# Mutating a minibinder against a Campylobacter acyltransferase

The target is an acyltransferase from Campylobacter hyointestinalis, and the sequence used here may represent one domain of it.

Target sequence: MKWGGVTIGDNFFMGTNSALCGNRGSITIGNNVMIASNCVLRPDNHSIDDTTRPMNTCGCSVGSIIIEDDVWIASNCVILKDVVLKKGSVVAAGAVVNKTFDEYSVIGGVPAKLIKKRK

The site lies at the N-terminal end of this sequence. Short target strands present hydrophobic side chains such as M1, W3, V6 and L20, while a loop from N11 to S18 offers two phenylalanines and backbone groups available for hydrogen bonding.

The binder is a 79-residue miniprotein that faces the site with four strands.

Starting design: GGPLTFAELKKLSPADRRKRLIAYARAAFPDDKRFEGDIKIEYDEISRNRFAAVLRFKDGTALLLIVYSNDRVSLVRIQ

Co-folded model of the target and the binder:
Amino acid sequence: MKWGGVTIGDNFFMGTNSALCGNRGSITIGNNVMIASNCVLRPDNHSIDDTTRPMNTCGCSVGSIIIEDDVWIASNCVILKDVVLKKGSVVAAGAVVNKTFDEYSVIGGVPAKLIKKRK
Amino acid sequence: GGPLTFAELKKLSPADRRKRLIAYARAAFPDDKRFEGDIKIEYDEISRNRFAAVLRFKDGTALLLIVYSNDRVSLVRIQ
């Protein structure tokens, strides 16, 4: 499937109330990916560097999110700009992921940290 | 409405399928005023293991609906 900035592979599940925000960036999802409920994938940020004017006038930095094959994202997670969830990764419930970890990593927390490796 | 199944969607005409999908999504979001206006099916695709559709609302927002061959249903905000 491909629609706008969003590409989704085969055997994909995403739970209710989740959001794929690909209108100002790209989201690429591989095969056998499970994303649970109440997750947000957002590949853009507002600028915060200019304190002399309202942030809604400052534009956005735009990037990408890549979810590789065989990734599981548990409920209530946020995946931020330029993150790659590599093959076999698990994101624990409630995590905010702002960086990339190695393949087969279990990550969690706010901000997300490595919990363990599956391999 | 009631449970939405992959087998049901395969049997429906394109027009009846659109009506069924919109009715299902409306029931999932009963307070969503976007269903009061025109709704456009902007994308649909049937494959061996899923049906996927994008419902576009008048305000420019959208829902992605996926029905799998095992009758799991995903409703996802997409933009």
């Amino acid at each position: 499937m491909k629609w706008g900035g969003v590409t989704i592979g085969d055997n994909f599940f995403m739970g209710t109330n989740s959001a794929l925000c690909g209108n100002r960036g790209s989201i690429t999802i591989g095969n056998n990916v499970m994303i649970a409920s109440n997750c947000v994938l957002r590949p853009d940020n507002h600028s915060i560097d200019d304190t002399t004017r309202p942030m809604n006038t400052c534009g956005c930095s735009v990037g990408s999110i890549i979810i590789e094959d065989d990734v599981w994202i548990a409920s209530n997670c946020v995946i931020l700009k330029d993150v790659v969830l590599k093959k076999g990764s698990v994101v624990a419930a409630g995590a905010v992921v702002n960086k990339t970890f190695d393949e087969y990593s279990v990550i969690g927390g706010v901000p997300a940290k490595l919990i363990k490796k599956r391999k | 409405g009631g449970p939405l199944t992959f087998a049901e969607l395969k049997k429906l005409s394109p027009a009846d399928r659109r009506k069924r999908l919109i009715a299902y999504a409306r029931a999932a979001f009963p307070d969503d005023k976007r269903f009061e206006g025109d709704i456009k099916i902007e994308y649909d695709e049937i494959s061996r293991n899923r049906f996927a559709a994008v419902l576009r609302f008048k305000d420019g927002t959208a829902l992605l609906l996926i029905v799998y061959s095992n009758d799991r249903v995903s409703l996802v905000r997409i933009q």

All structures and binding outcomes here are predictions drawn from modelled interfaces, not measurements. Each step makes one mutation in the incumbent, the best design so far, and compares the variant with it. Residues belong to the binder unless identified as the target's.

## Step 1: R72H

R72H is expected to weaken binding. In the starting design, R72 on strand 4 lies against target F13, whereas the histidine variant has no reliable modelled pose. Arginine is long and flexible enough to drape over an aromatic ring, and the shorter histidine may be unable to do the same here. R72 stays.

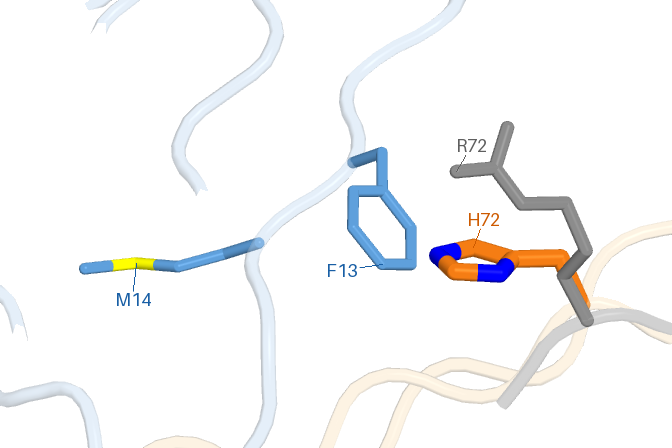
R72H is shown near target F13 and M14, with the variant laid onto the earlier design's pose, the old side chain gray, the new one orange and target residues blue. Dashes in these pictures mark polar contacts in a single prediction; the text follows the consensus of the predictions, so the two can differ.

## Step 2: A62L

The predicted change in binding for A62L is a decrease. A62, on strand 3, makes no consistent contact with the target, and the variant cannot be placed with confidence, so the contacts do not explain the loss. Leucine may crowd its neighbours, but that is conjecture. Alanine is retained.

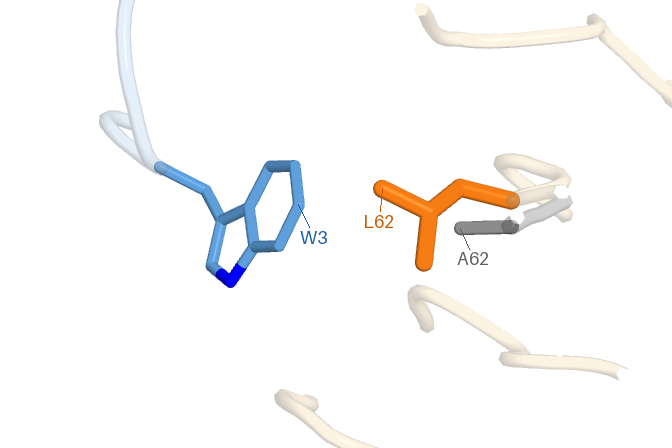
A62L is shown with target W3.

## Step 3: R50E

In a word, the prediction for R50E is worse, and by a wide margin. R50 on strand 2 hydrogen bonds to the backbone of target G9; with glutamate, no convincing complex emerges. Arginine can donate hydrogen bonds to backbone carbonyls and a carboxylate cannot, so the loss of a donor, the charge reversal or both may be responsible. The incumbent stands.

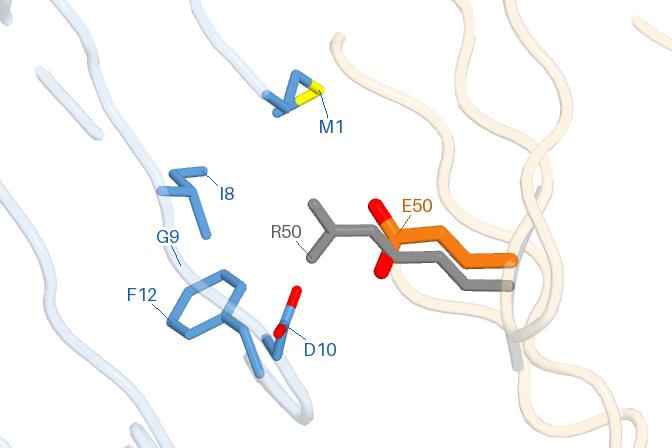
R50E is shown among target M1, I8, G9, D10 and F12.

## Step 4: I78N

Of the incumbent and the I78N variant, the incumbent is predicted to be by far the better binder. I78 on strand 4 nestles against target W3, V6 and L20, while the variant's position on the target is uncertain. An amide gives up water on burial and would probably find little compensation in this hydrophobic cluster. Isoleucine stays.

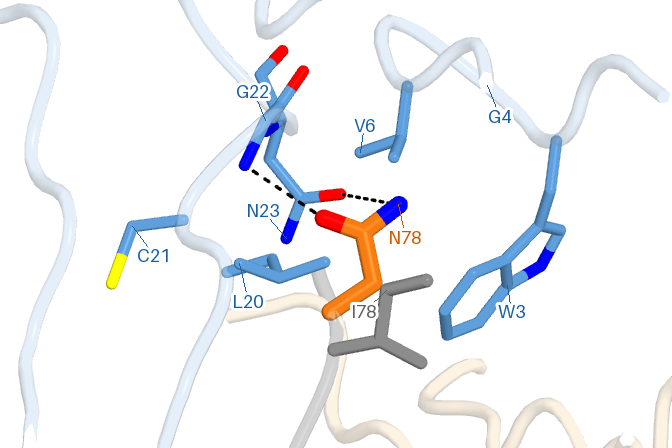
I78N is shown with target residues including W3, V6 and L20.

## Step 5: E42K

Predicted binding to the target after E42K is reduced. E42 on strand 1 forms a hydrogen bond with target W3, and the lysine variant yields no dependable pose. Glutamate can accept a bond from the indole NH, which lysine cannot, though the reversed charge may matter independently of that bond. The mutation is discarded.

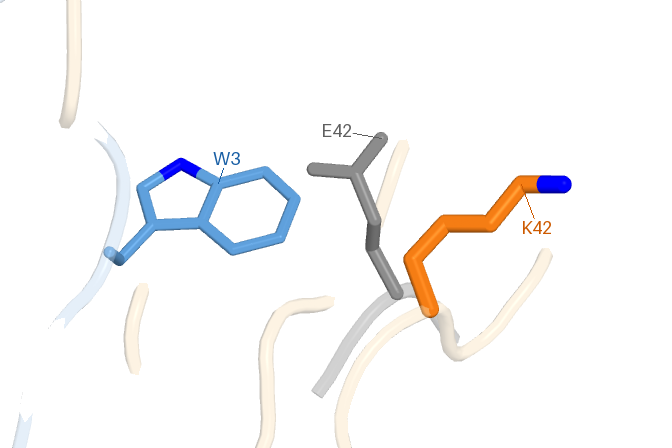
E42K is shown beside target W3.

## Step 6: E45R

E45R is expected to weaken binding. E45, also on strand 1, only grazes target M1, and the arginine variant has no well-defined placement. So slight a contact does little to explain the result. The starting design remains the incumbent.

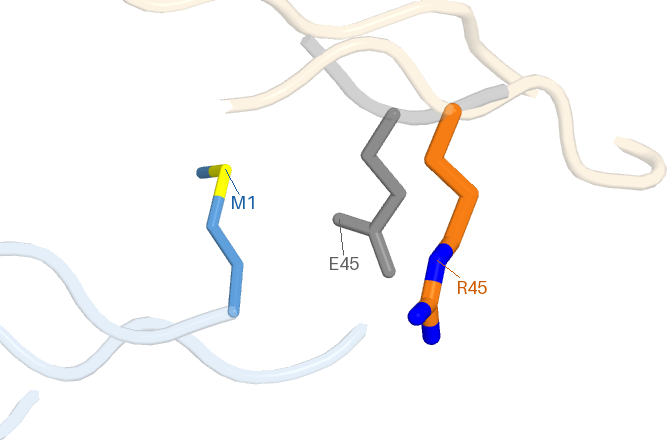
E45R is shown beside target M1.

## Step 7: Q79N

The predicted change in binding for Q79N is essentially none. Q79 ends strand 4, where it forms backbone-to-backbone hydrogen bonds with target L20, G22 and N23 and rests against target C21 and N23. Asparagine, one methylene shorter, merely brushes target L20 and N23.

Elsewhere, E45 settles against target M1, N49 bonds to target N11, and Y68 trades its contacts with target F12 for a bond to the backbone of target M14. I78 loses touch with target V6. These gains and losses may roughly cancel, and the incumbent is kept.

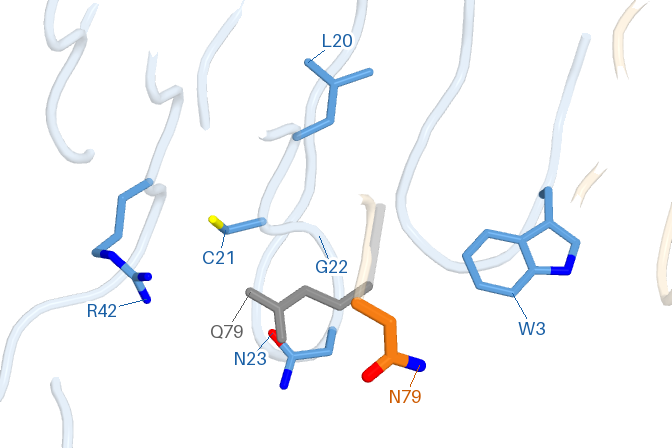
Q79N is shown with target residues including L20, C21, G22 and N23.

## Step 8: Q79T

Summed up in a word, the prediction for Q79T is better. Threonine preserves the backbone bonds to target L20, G22 and N23. It gives up glutamine's contact with target C21 but still lies against target N23, and now hydrogen bonds to it as well.

Farther away, the L75 backbone gains a bond to target T16, E45 closes against target M1, and Y68 again shifts from target F12 to the backbone of target M14. The last two changes also accompany the neutral Q79N, so the new bonds at T79 and L75, together with intact backbone pairing, are the likelier source of the gain. The Q79T variant becomes the incumbent.

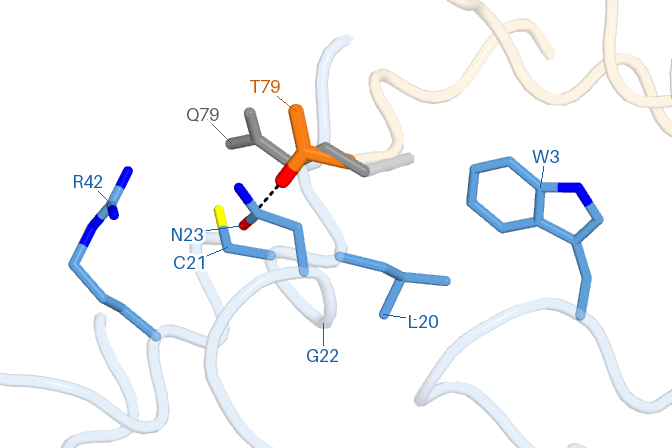
Q79T is shown with target residues including L20, C21, G22 and N23.

## Step 9: E45Q

Modelled binding to the target after E45Q is sharply reduced. In the new incumbent, E45 both lies against target M1 and hydrogen bonds to its backbone; the variant lacks a trustworthy pose. Glutamine has nearly the same shape but no charge, which suggests that the carboxylate matters, perhaps by attracting the target's amino terminus. E45 stays.

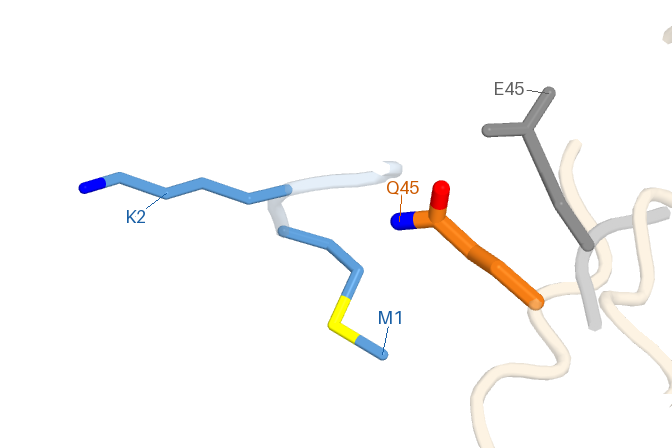
E45Q is shown beside target M1 and K2.

## Step 10: E45A

E45A is expected to weaken binding greatly. Alanine has neither the carboxylate nor the reach with which glutamate engages target M1, and the modelled complex becomes uncertain. Simply making room at this position appears to be no substitute for the acid, and the mutation is dropped.

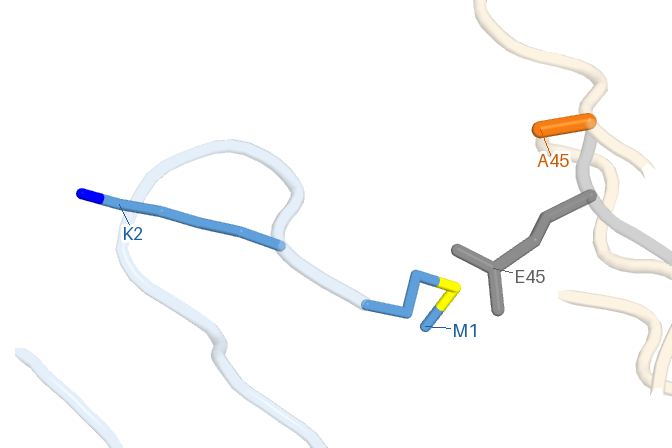
E45A is shown beside target M1 and K2.

## Step 11: E42K in the Q79T background

The predicted change in binding for E42K is a large decrease. E42 now only skims target W3, yet lysine again leaves the binder without a reliable placement. The hydrogen bond seen in step 5 therefore cannot explain both results. A broader electrostatic penalty is plausible, although the contacts do not establish one. E42 is retained.

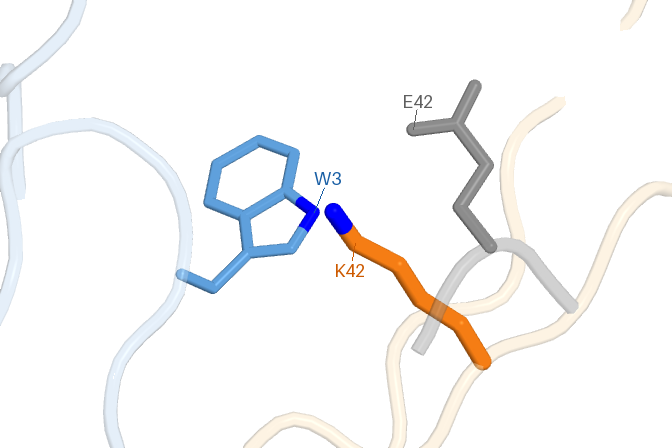
E42K is shown near target W3, with the variant laid onto the earlier design's pose.

## Step 12: E45K

Between the incumbent and the E45K variant, the prediction strongly favors the incumbent. Glutamate's hydrogen bond and packing with target M1 give way to an unresolved pose. A positive side chain might be repelled by the target's amino terminus or its K2, an inference that also fits E45R. The incumbent is unchanged.

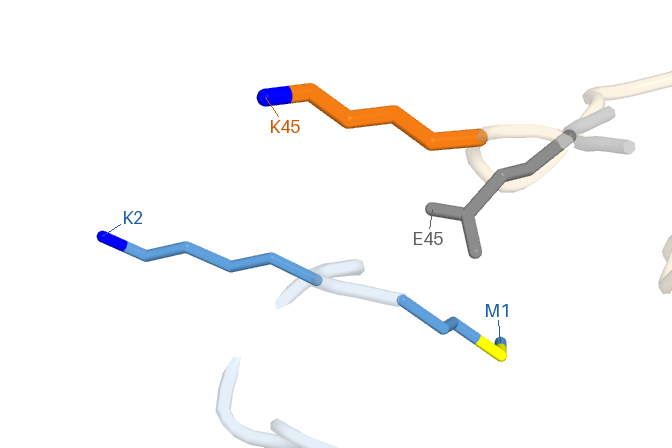
E45K is shown near target M1 and K2, with the variant laid onto the earlier design's pose.

## Step 13: E45M

Put briefly, the prediction for E45M is much worse. Methionine could in principle lie against target M1, but it cannot reproduce glutamate's hydrogen bond, and no credible pose results. Every replacement tried here removes the negative charge, which is the simplest explanation for their shared outcome. Glutamate stays.

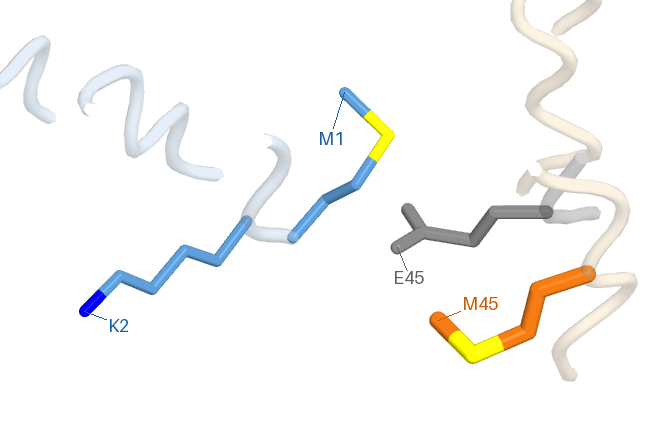
E45M is shown beside target M1 and K2.

## Step 14: N49F

Of the incumbent and the N49F variant, the incumbent is expected to bind much better. N49 sits in a loop, in only glancing contact with target N11, and the variant cannot be positioned reliably. That contact hardly accounts for so large a loss; a bulky ring may suit neither the loop's geometry nor its polar surroundings. N49 is kept.

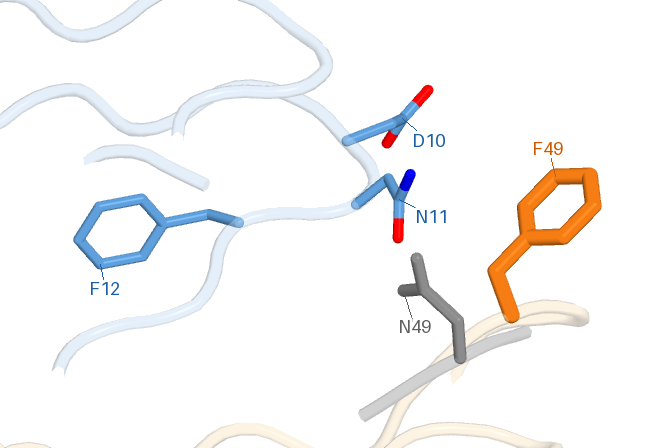
N49F is shown with target D10, N11 and F12.

## Step 15: T79V

Computed binding to the target after T79V is greatly reduced. Valine keeps the backbone bonds to target L20, G22 and N23, but exchanges threonine's additional bond and packing with target N23 for contact with target C21. The bond from the L75 backbone to target T16 also disappears.

Valine is nearly threonine's shape, with a methyl in place of the hydroxyl, so the comparison points to the hydroxyl. Because glutamine and asparagine are also polar, its exact placement probably matters too. T79 stays.

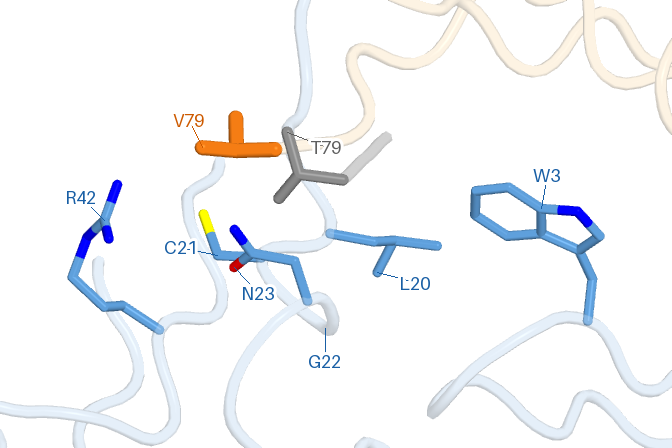
T79V is shown with target residues including L20, C21, G22 and N23.

## Step 16: A52F

A52F is expected to improve binding greatly. A52 on strand 2 scarcely reaches target M1, whereas phenylalanine presses against both target M1 and F12. The ring probably fills a hydrophobic space that alanine leaves open.

Nearby contacts adjust as well. N49 gains a hydrogen bond to target N11, while R50 comes to lie against that residue and moves its hydrogen bond from the backbone of target G9 to that of target F12. The variant, carrying A52F+Q79T, becomes the incumbent.

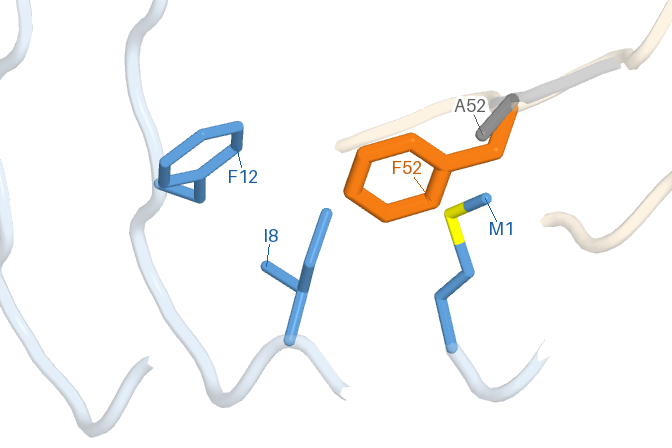
A52F is shown with target M1, I8 and F12.

## Step 17: L75H

The predicted change in binding for L75H is a decrease. On strand 4, both residues use their backbone to bond with target T16 and N17, and histidine adds packing against target T16. Elsewhere, E42 bonds to target W3, S74 meets target G15, and V76 meets target S18.

These added contacts do not explain the decline. Partly burying a polar ring may carry a cost, but in any case more contacts need not mean stronger predicted binding. L75 is retained.

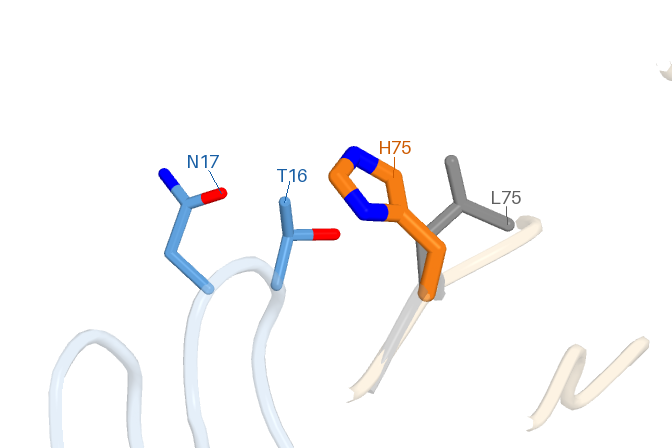
L75H is shown beside target T16 and N17.

## The resulting design

The best design overall is A52F+Q79T. It has a confidently modelled interface and is predicted to bind far better than the starting design.

Final sequence: GGPLTFAELKKLSPADRRKRLIAYARAAFPDDKRFEGDIKIEYDEISRNRFFAVLRFKDGTALLLIVYSNDRVSLVRIT

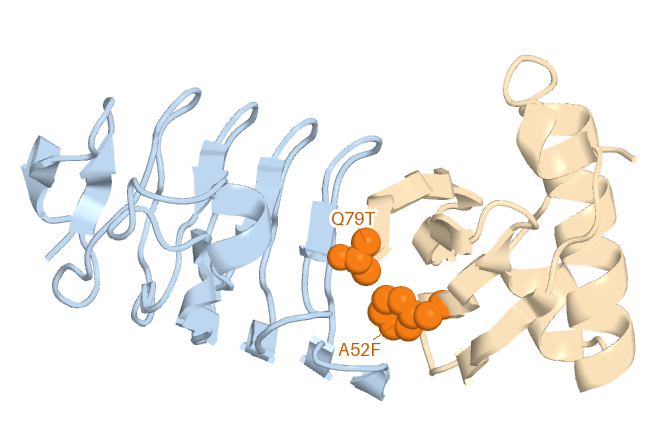
The whole final complex is shown with the target pale blue, the binder pale orange and the side chains changed by A52F+Q79T as orange spheres.

## What this target wants from a binder

The predictions favor a strand that hydrogen bonds along the target's backbone, supported by hydrophobic packing. S74, L75, R77 and T79 supply those bonds between target M14 and N23. Position 79 does best with threonine, whose hydroxyl appears to engage target N23.

For packing, the predictions favor an aromatic side chain at position 52, against target M1 and F12, and a branched hydrophobic one at position 78, against target W3, V6 and L20. Y43, V54, L64, I66, Y68 and V76 extend this surface, although no mutation tests them. Around it, the preferred residues are glutamate at 42 and 45, asparagine at 49 and arginine at 50 and 72. The preference at 45 may depend on the target chain beginning where it does here.

The predictions argue against removing the charge at 45, reversing it at 42 or 50, adding hydrophobic bulk at 49 or 62, and placing histidine at 72 or 75, asparagine at 78 or valine at 79. They favor extra bulk where it meets a hydrophobic patch of the target, with the surrounding polar side chains preserved.